The target here was a GFA family protein from Roseibium, or possibly one domain of it; the family takes its name from a glutathione-dependent formaldehyde-activating enzyme. The binder was a minibinder of 67 residues, altered a few positions at a time, with each variant compared against the best design so far, called the reference. Every structure and binding effect described here was computed; none was measured in a laboratory.

Target sequence: MSKVMHGRCLCGDIEFQAIVPKKEYYACHCNMCQKWSSGLHFSVIAEELNLRAHENLQTFRSSESAERGFCRRCGSSVLYRNDKSNLLVVNLGLFDQRQDFMIVTELFIDQGLCSLDGGHNRLSEKDMEMRDL
Starting design: GYTISRASGASRRRREEFEETKREVRRLARELGLSKEELEREYFKKFSEDDPHGVLGLIVMIKEILQ

In silico complex, binder last:
């Protein structure tokens, strides 16, 4: 059953409710996420994002299939949307109740700058490419 | 307010392509009995080649198909 989770950017000008399937997050270590989020991106999958205040939401197309949204006043990364993969992601750090989320998987760890402790899955690009059938 | 969904902003062609891929993955899972990990490997390149973070869309798709 989906959960309604509330959040806001650093300066508060962007406020939202997100419909999330579970209180879980991923850590992406890919090079783009390193640049965008200072080393890695804590990513929450959202079905829907309802923005109650959004005047300062600015987006840019970061690749052919994807755009990234941020607050133009405070710089907070807010959302990532990939229209090829039917994906909407919200920055974990913006949720008021961010402590309620659990990490499930680290991605692209071969590119990463650090490791996270835990029993969660840790996958490199080669792990995803070279698995036996 | 302003509402964004997973599918919002996608062209008709993009949506049709995604649904076609989803049908293909569902068929392979059913007919060949491929595991989650096998399906991830088969489609990893397609979902990551343009934008690595897009692989999360594949993970979500497979989760929905298998459960």
């Amino acid at each position: 059953m989906s959960k309604v989770m509330h959040g806001r950017c650093l300066c508060g000008d962007i406020e939202f409710q997100a419909i999330v399937p579970k209180k879980e997050y991923y850590a992406c270590h890919c090079n783009m996420c390193q640049k965008w989020s200072s080393g890695l991106h804590f990513s929450v999958i959202a079905e829907e994002l309802n923005l109650r205040a959004h005047e300062n939401l600015q987006t840019f197309r970061s690749s052919e299939s994807a755009e990234r949204g941020f607050c133009r006043r405070c710089g907070s990364s807010v959302l990532y949307r990939n229209d090829k993969s039917n994906l909407l992601v919200v920055n974990l750090g913006l949720f008021d109740q961010r402590q309620d989320f659990m990490i499930v998987t680290e991605l692209f760890i071969d590119q990463g700058l650090c490791s996270l402790d835990g029993g969660h899955n840790r996958l490199s690009e080669k792990d995803m490419e070279m698995r036996d059938l | 307010g302003y509402t964004i969904s997973r599918a919002s902003g996608a062209s008709r062609r993009r949506r049709e392509e995604f649904e076609e891929t989803k049908r293909e993955v569902r068929r392979l899972a059913r007919e060949l009995g491929l595991s989650k990990e096998e399906l991830e490997r088969e489609y990893f390149k397609k979902f990551s080649e343009d934008d690595p973070h897009g692989v999360l869309g594949l993970i979500v798709m497979i989760k929905e198909i298998l459960q």

In the modelled complex, the binder's first strand lay along a target strand, with Tyr2 and Ile4 making backbone hydrogen bonds to the target's Leu51 and Leu49. Arg6, just beyond, paired with the target's Glu47. Helix 1 approached the target's Asp83 and Lys84, and helix 2 placed Phe44 against its Phe108 and Met128. An acidic loop, Asp50 and Asp51, faced the target's Ser63, Ser65 and Arg68. Helix 3 set Leu56 among the target's Tyr26, Ile45, Leu87 and Leu107.

The first variant carried E37Y, R41N and D51V. On helix 2, Glu37 had no steady contact and Arg41 packed against the target's Met130. In the loop, Asp51 hydrogen-bonded to the target's Ser63 and Tyr80 and formed a salt bridge with its Arg68. What this trio did to predicted binding was weaken it severely. The variant could not be placed reliably, so its contacts explain nothing directly; a likely factor is that valine has no charge to offer Arg68.

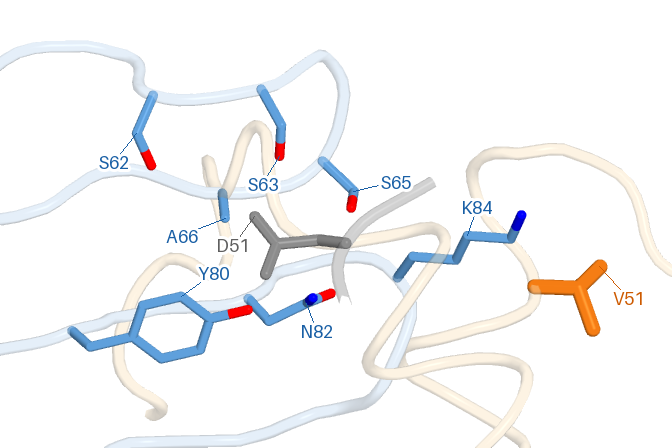
Close-up of D51V laid onto the earlier design's pose, with the old side chain gray, the new one orange and the target's Ser62, Ser63, Ser65, Ala66, Tyr80, Asn82 and Lys84 blue. The close-ups each come from a single predicted structure, whose polar contacts are dashed; a bond that most other predictions lack is treated as absent in the text.

The second variant combined R14S, E40R and H53P. Arg14 on helix 1 had bridged to the target's Asp83, Glu40 on helix 2 had packed on its Met128, and His53 on helix 3 had packed on its Cys28, Cys33 and Tyr80 while hydrogen-bonding to Ser43. Predicted outcome: essentially no change in affinity. Ser14 hardly reached Asp83, and Pro53 lost the bond to Ser43. Arg40 gained a hydrogen bond to the backbone of Met128, which may have offset part of the loss.

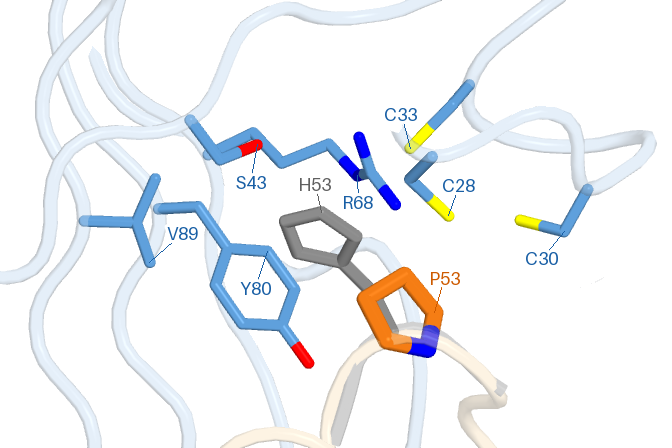
Close-up of H53P with the target's Cys28, Cys30, Cys33, Ser43, Arg68, Tyr80 and Val89.

Next came E49L, H53I and V60L. Glu49, in the loop, had formed a salt bridge with the target's Lys84; His53 had the contacts just described; Val60 on helix 3 had packed on the target's Ile45. Of the two, the reference was predicted to be the better binder, by a wide margin. No trustworthy pose emerged, though the loss of Glu49's charge opposite Lys84 may have contributed.

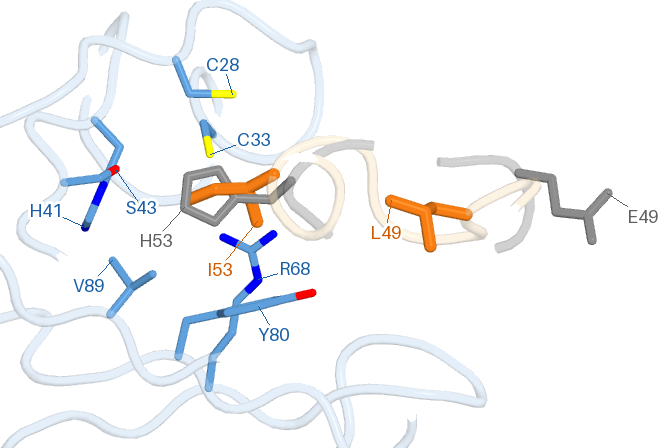
Close-up of H53I and E49L with the target's Cys28, Cys33, His41, Ser43, Arg68, Tyr80 and Val89.

Another variant joined Y2W and I4Y on the first strand to E38I on helix 2. Tyr2 had packed on the target's Leu51 and His54, Ile4 on its Arg81 and Leu88, and Glu38 on its Leu133. As I read the prediction, this set was a loss for binding. All three new residues kept their neighbors, and Tyr4 even added Leu49, Leu51 and Leu79. Arg6, however, lost its salt bridge and backbone hydrogen bond with the target's Glu47, perhaps because the strand now carried larger side chains.

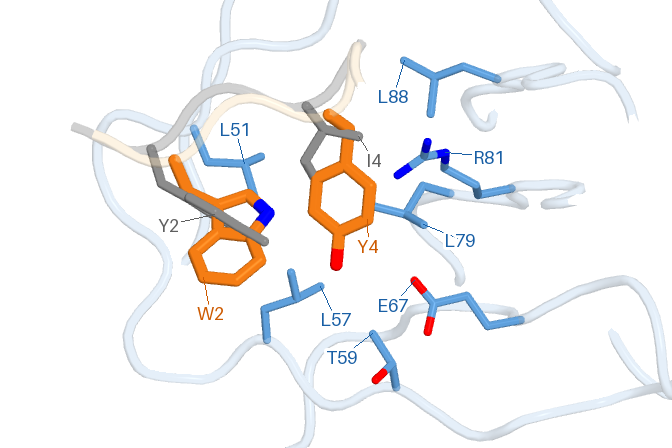
Close-up of I4Y and Y2W with the target's Leu51, Leu57, Thr59, Glu67, Leu79, Arg81 and Leu88.

R6A, F18N, D51I and G54T were then made together. Arg6 had held the target's Glu47 and the backbone of Asn86; Phe18 on helix 1 had packed on Ser85 and Asn86; Asp51 had bridged to Arg68; and Gly54 on helix 3 had made a backbone hydrogen bond to Tyr80. What the four did to predicted binding was weaken it greatly. The model offered no dependable contacts, but both R6A and D51I removed a charge that had faced an opposite one.

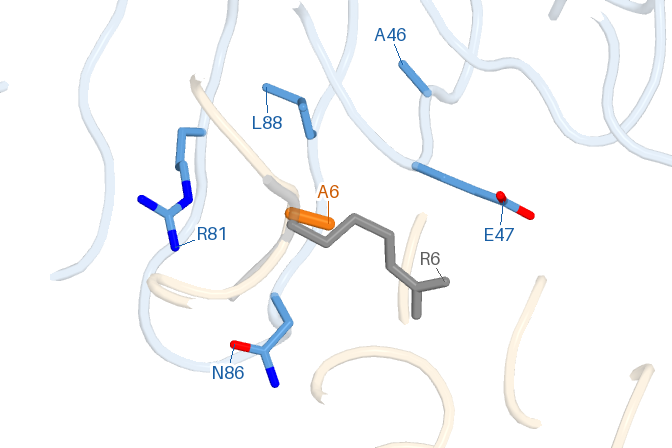
Close-up of R6A with the target's Ala46, Glu47, Arg81, Asn86 and Leu88.

The next set was E40D, D50S and V55I. Glu40 had packed on the target's Met128 and Val55, on helix 3, on its Phe108. Asp50 had hydrogen-bonded to the target's Ser65 despite lying near the like-charged Glu64. Predicted outcome: a large loss of affinity. With no reliable pose, the contacts leave this unexplained.

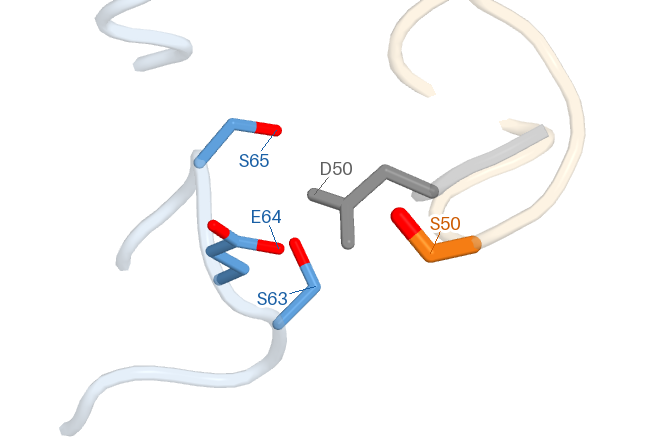
Close-up of D50S with the target's Ser63, Glu64 and Ser65.

R14E, E40D and L56N followed. Arg14 had bridged to the target's Asp83, Glu40 had packed on Met128, and Leu56 had sat among Tyr26, Ile45, Leu87 and Leu107. Of this variant and the reference, the reference was the better predicted binder. Glu14 now faced Asp83 with the same charge, Asp40 scarcely met Met128, and Asn56 kept only Leu87. Placing a polar side chain in a nonpolar pocket probably contributed.

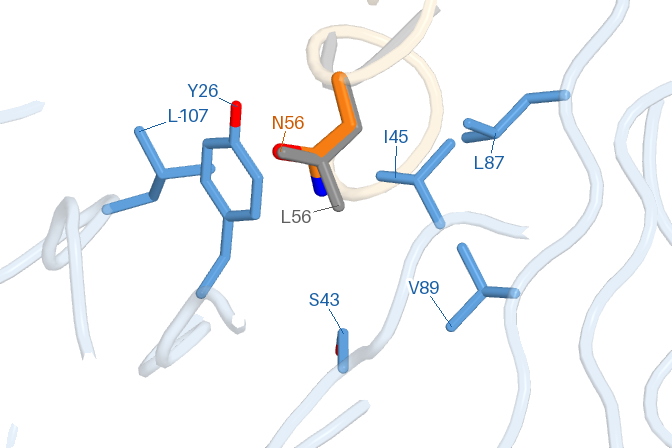
Close-up of L56N with the target's Tyr26, Ser43, Ile45, Leu87, Val89 and Leu107.

The variant after that held S5L, G9K, R14H and K63Y. Ser5 on the strand and Gly9 in the following loop had made only glancing contact; Arg14 had bridged to the target's Asp83, and Lys63 on helix 3 to its Glu24. The prediction reads as a loss for binding. Leu5 took over the backbone hydrogen bond to the target's Leu49, while Thr3 replaced Tyr2 in bonding to Leu51, which suggests that the strand's pairing had shifted. Lys9 also approached the like-charged Arg81, and Tyr63 exchanged Glu24 for Lys22.

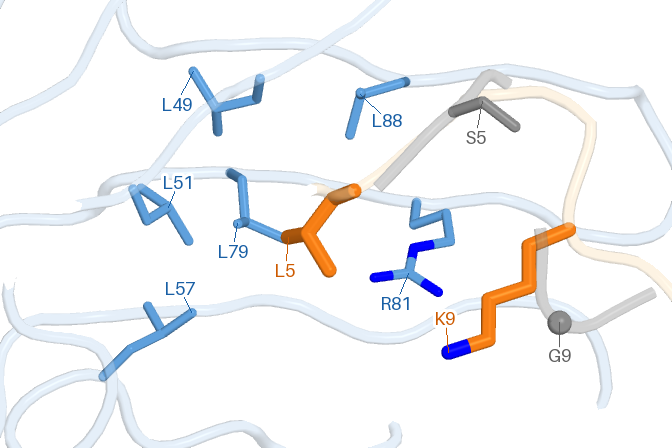
Close-up of S5L and G9K, with the old binder laid onto the new pose, and the target's Leu49, Leu51, Leu57, Leu79, Arg81 and Leu88.

A10G, E37D and R41A were tested next. Ala10, in the loop, had only brushed the target's Asp83, Glu37 had no steady partner, and Arg41 had packed on Met130. What these mutations did to predicted binding was leave it about as it was. Asp37 gained a salt bridge with the target's Arg131, but Arg6 lost its hydrogen bond to the backbone of Asn86; the two may roughly have cancelled.

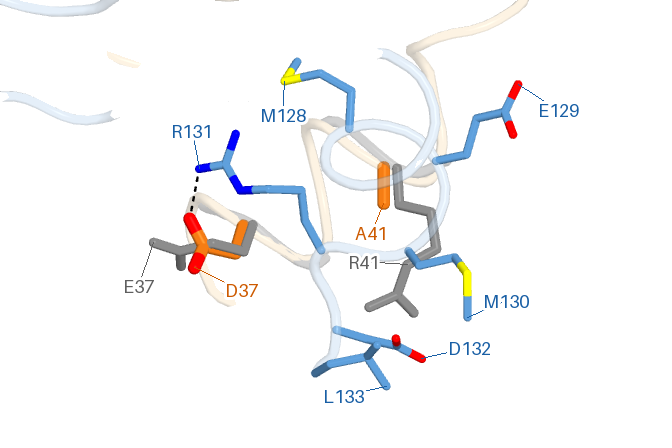
Close-up of R41A and E37D with the target's Met128, Glu129, Met130, Arg131, Asp132 and Leu133.

I4L, E42N and H53M made up the next variant. Ile4 had packed on the target's Arg81 and Leu88, Glu42 on helix 2 had touched nothing steadily, and His53 had packed on Cys28, Cys33 and Tyr80 with a hydrogen bond to Ser43. Predicted outcome: a gain of affinity. Met53 now packed on the target's His41, Tyr80 and Val89, where a flexible nonpolar side chain plausibly fits. Leu4 kept its backbone bond but lost its packing, and Asn42 only grazed Met130. All three mutations entered the new reference.

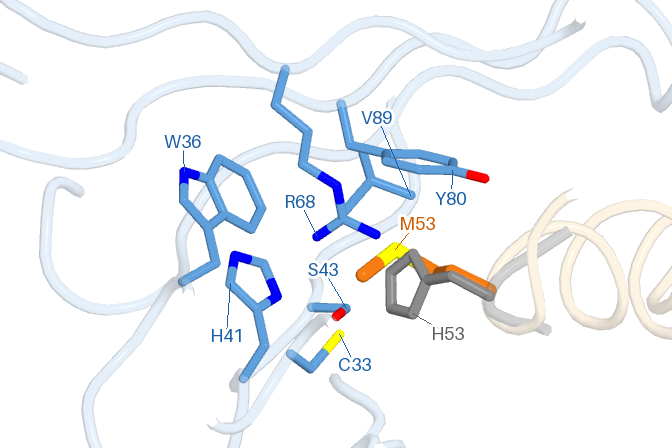
Close-up of H53M with the target's Cys33, Trp36, His41, Ser43, Arg68, Tyr80 and Val89.

From there, R14A, N42I and M53H were introduced. Arg14 bridged to the target's Asp83 but also lay near the like-charged Lys84, Asn42 grazed Met130, and Met53 had the packing just described. Of the two, the reference was the better predicted binder. His53 recovered its earlier contacts, including Ser43, yet this did not rescue the variant. That agrees with a preference for methionine, although Ala14 and Ile42 changed too.

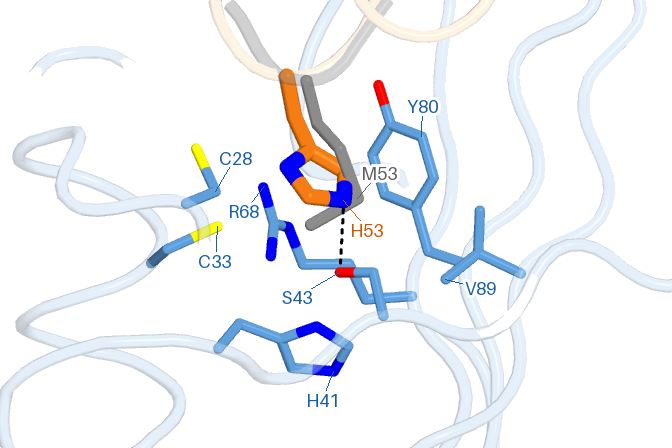
Close-up of M53H with the target's Cys28, Cys33, His41, Ser43, Arg68, Tyr80 and Val89.

E40L, K46E and L56M came next. Glu40 now barely met the target's Met128, Lys46 on helix 2 made a backbone hydrogen bond to Lys84, and Leu56 packed on Tyr26, Leu87 and Leu107. In my reading, the prediction made this close to a non-event for binding. Glu46 kept the backbone bond, and Met56 stayed in the pocket and touched more of it, probably because one nonpolar side chain had replaced another. Thr3 and Lys63 each lost a hydrogen bond.

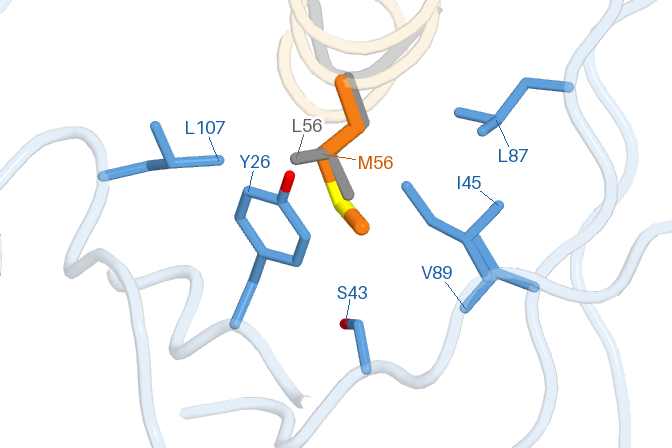
Close-up of L56M with the target's Tyr26, Ser43, Ile45, Leu87, Val89 and Leu107.

The following variant brought together G1S, E40L, R41K and F47Y. Gly1 grazed the target's Leu51 and His54, Glu40 grazed Met128, Arg41 skimmed residues 127 to 130, and Phe47 on helix 2 packed on Ser85. What the four did to predicted binding was strengthen it. Leu40 now packed on Met128, a nonpolar match that may have helped; Lys41 packed on Glu129, and Tyr47 reached Lys84 as well as Ser85. All four joined the reference.

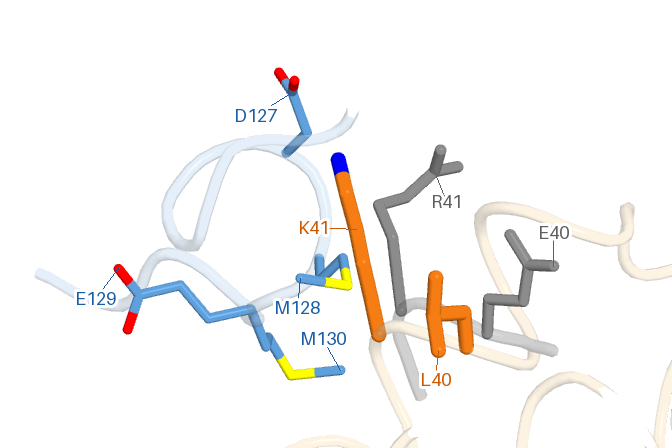
Close-up of R41K and E40L with the target's Asp127, Met128, Glu129 and Met130.

R14G, L40F, K46E and D51I were then combined. Arg14 bridged to the target's Asp83, Leu40 packed on Met128, Lys46 held Lys84 through its backbone, and Asp51 bonded to Ser62, Ser63, Tyr80 and Arg68. Predicted outcome: a large loss of affinity. No reliable pose was available, but isoleucine, like valine earlier, could not supply a charge for Arg68.

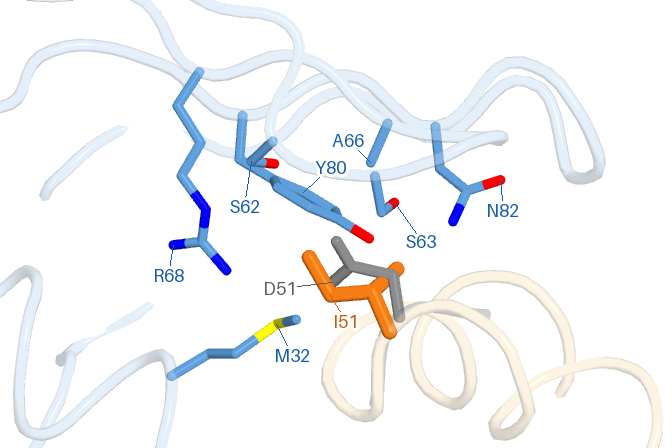
Close-up of D51I with the target's Met32, Ser62, Ser63, Ala66, Arg68, Tyr80 and Asn82.

A10K, V55F and G57V formed the next set. Ala10 packed on the target's Asp83, Val55 on its Phe108, and Gly57, on helix 3, barely touched Ser85 and Leu87. Of the two designs, the reference was predicted to be much the better binder. Phe55 and Val57 both gained contacts, but Arg6 lost its hold on the backbone of Asn86 and Ser8 its hydrogen bond to Arg81. The added bulk on helix 3 may have cost more than it brought.

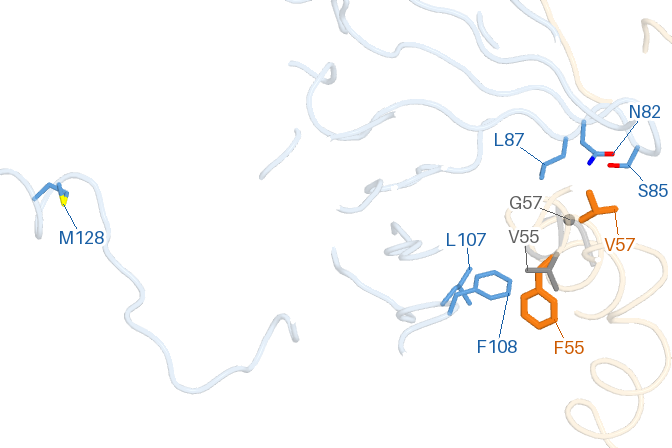
Close-up of V55F and G57V with the target's Asn82, Ser85, Leu87, Leu107, Phe108 and Met128.

Next were R6M, D51E, M53E and V55L. Arg6 hydrogen-bonded to the target's Glu47 and to the backbone of Asn86; Asp51 bridged to Arg68; Met53 packed on Cys28, His41, Tyr80 and Val89; Val55 packed on Phe108. The prediction marks this as a heavy loss for binding. The new contacts could not be modelled reliably. Glu53 put a charge where a nonpolar side chain had been, a plausible part of the cost.

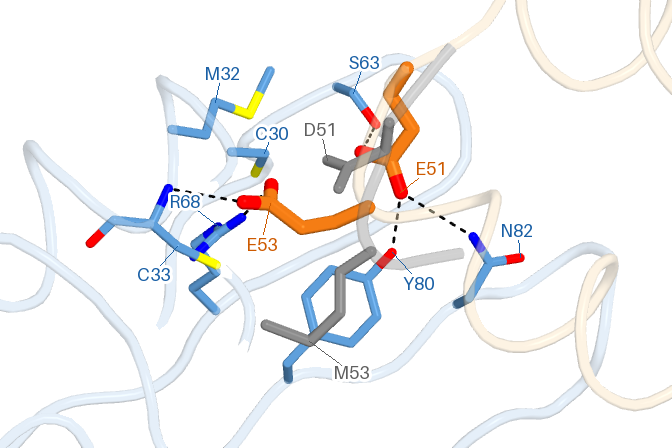
Close-up of D51E and M53E with the target's Cys30, Met32, Cys33, Ser63, Arg68, Tyr80 and Asn82.

T3V, S5H, F18D and F44Y followed. Thr3 hydrogen-bonded to the target's Asn50, Ser5 made glancing contact, Phe18 packed on Ser85 and Asn86, and Phe44 packed on Phe108, Glu125, Met128 and Glu129. What they did to predicted binding was weaken it. Tyr44 kept every contact and added a hydrogen bond to Glu125, but Val3 lost its bond to Asn50, and Asp18 exchanged its packing for a hydrogen bond to Asn86. Losing the aromatic ring at 18 may have mattered.

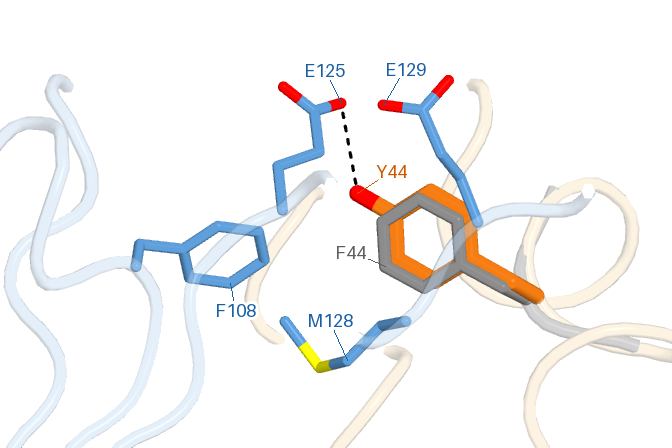
Close-up of F44Y with the target's Phe108, Glu125, Met128 and Glu129.

S5T, R14N and E37R were made together. Ser5 grazed the target's Glu47, Glu48 and Leu88; Arg14 bridged to Asp83 beside the like-charged Lys84; Glu37 had no steady contact. Predicted outcome: a gain of affinity. Thr5 sat much as serine had, and Asn14 packed on Lys84 without the salt bridge. Arg37 came near the target's Asp127, whose opposite charge may have helped. The three mutations were adopted.

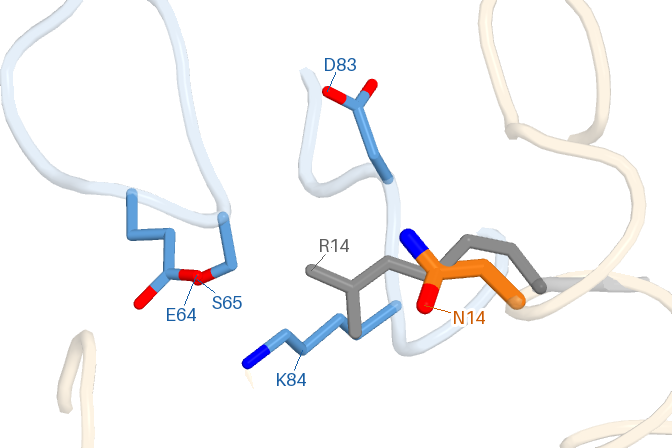
Close-up of R14N with the target's Glu64, Ser65, Asp83 and Lys84.

That last variant was the best design overall, and its affinity was predicted to be far better than that of the start. It carried ten mutations: G1S, I4L, S5T, R14N, E37R, E40L, R41K, E42N, F47Y and H53M.

Final design: SYTLTRASGASRRNREEFEETKREVRRLARELGLSKRELLKNYFKKYSEDDPMGVLGLIVMIKEILQ

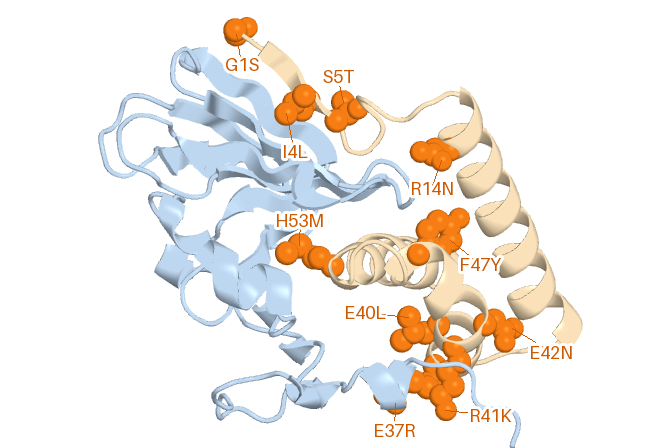
The whole final complex, with the target pale blue, the binder pale orange and the side chains that differ from the start shown as orange spheres.

Taken together, the predictions favored a binder that met this target with a few well-matched kinds of side chain. Because mutations always came in groups, each lesson is a tendency rather than a proof. Asp51 carried the loop, facing the target's Arg68, Ser63 and Tyr80; valine, isoleucine and even glutamate there all appeared in variants with large predicted losses. Arg6, set against Glu47 and the backbone of Asn86, fared likewise when replaced by alanine or methionine.

Helix 3 favored nonpolar side chains: methionine at 53 over histidine, and leucine or methionine at 56, but not asparagine. Val55 was best left alone, since isoleucine, leucine and phenylalanine all came with large losses. Gly54 and Gly57 also gave no sign of welcoming larger residues. On helix 2, Phe44 held the patch around Phe108 and Met128, and leucine at 40 suited Met128, while aspartate or phenylalanine there accompanied losses. Aromatic residues served at 18 and 47.

At position 14, near Asp83 and Lys84, asparagine appeared in a gain, serine was neutral in its group, and glutamate, histidine, alanine and glycine came with losses. On the first strand, the predictions favored leucine at 4 and a small polar residue at 5. What they advised against was removing a charge that faces an opposite one, placing polar groups in the nonpolar pocket, and adding bulk where helix 3 lies close to the target.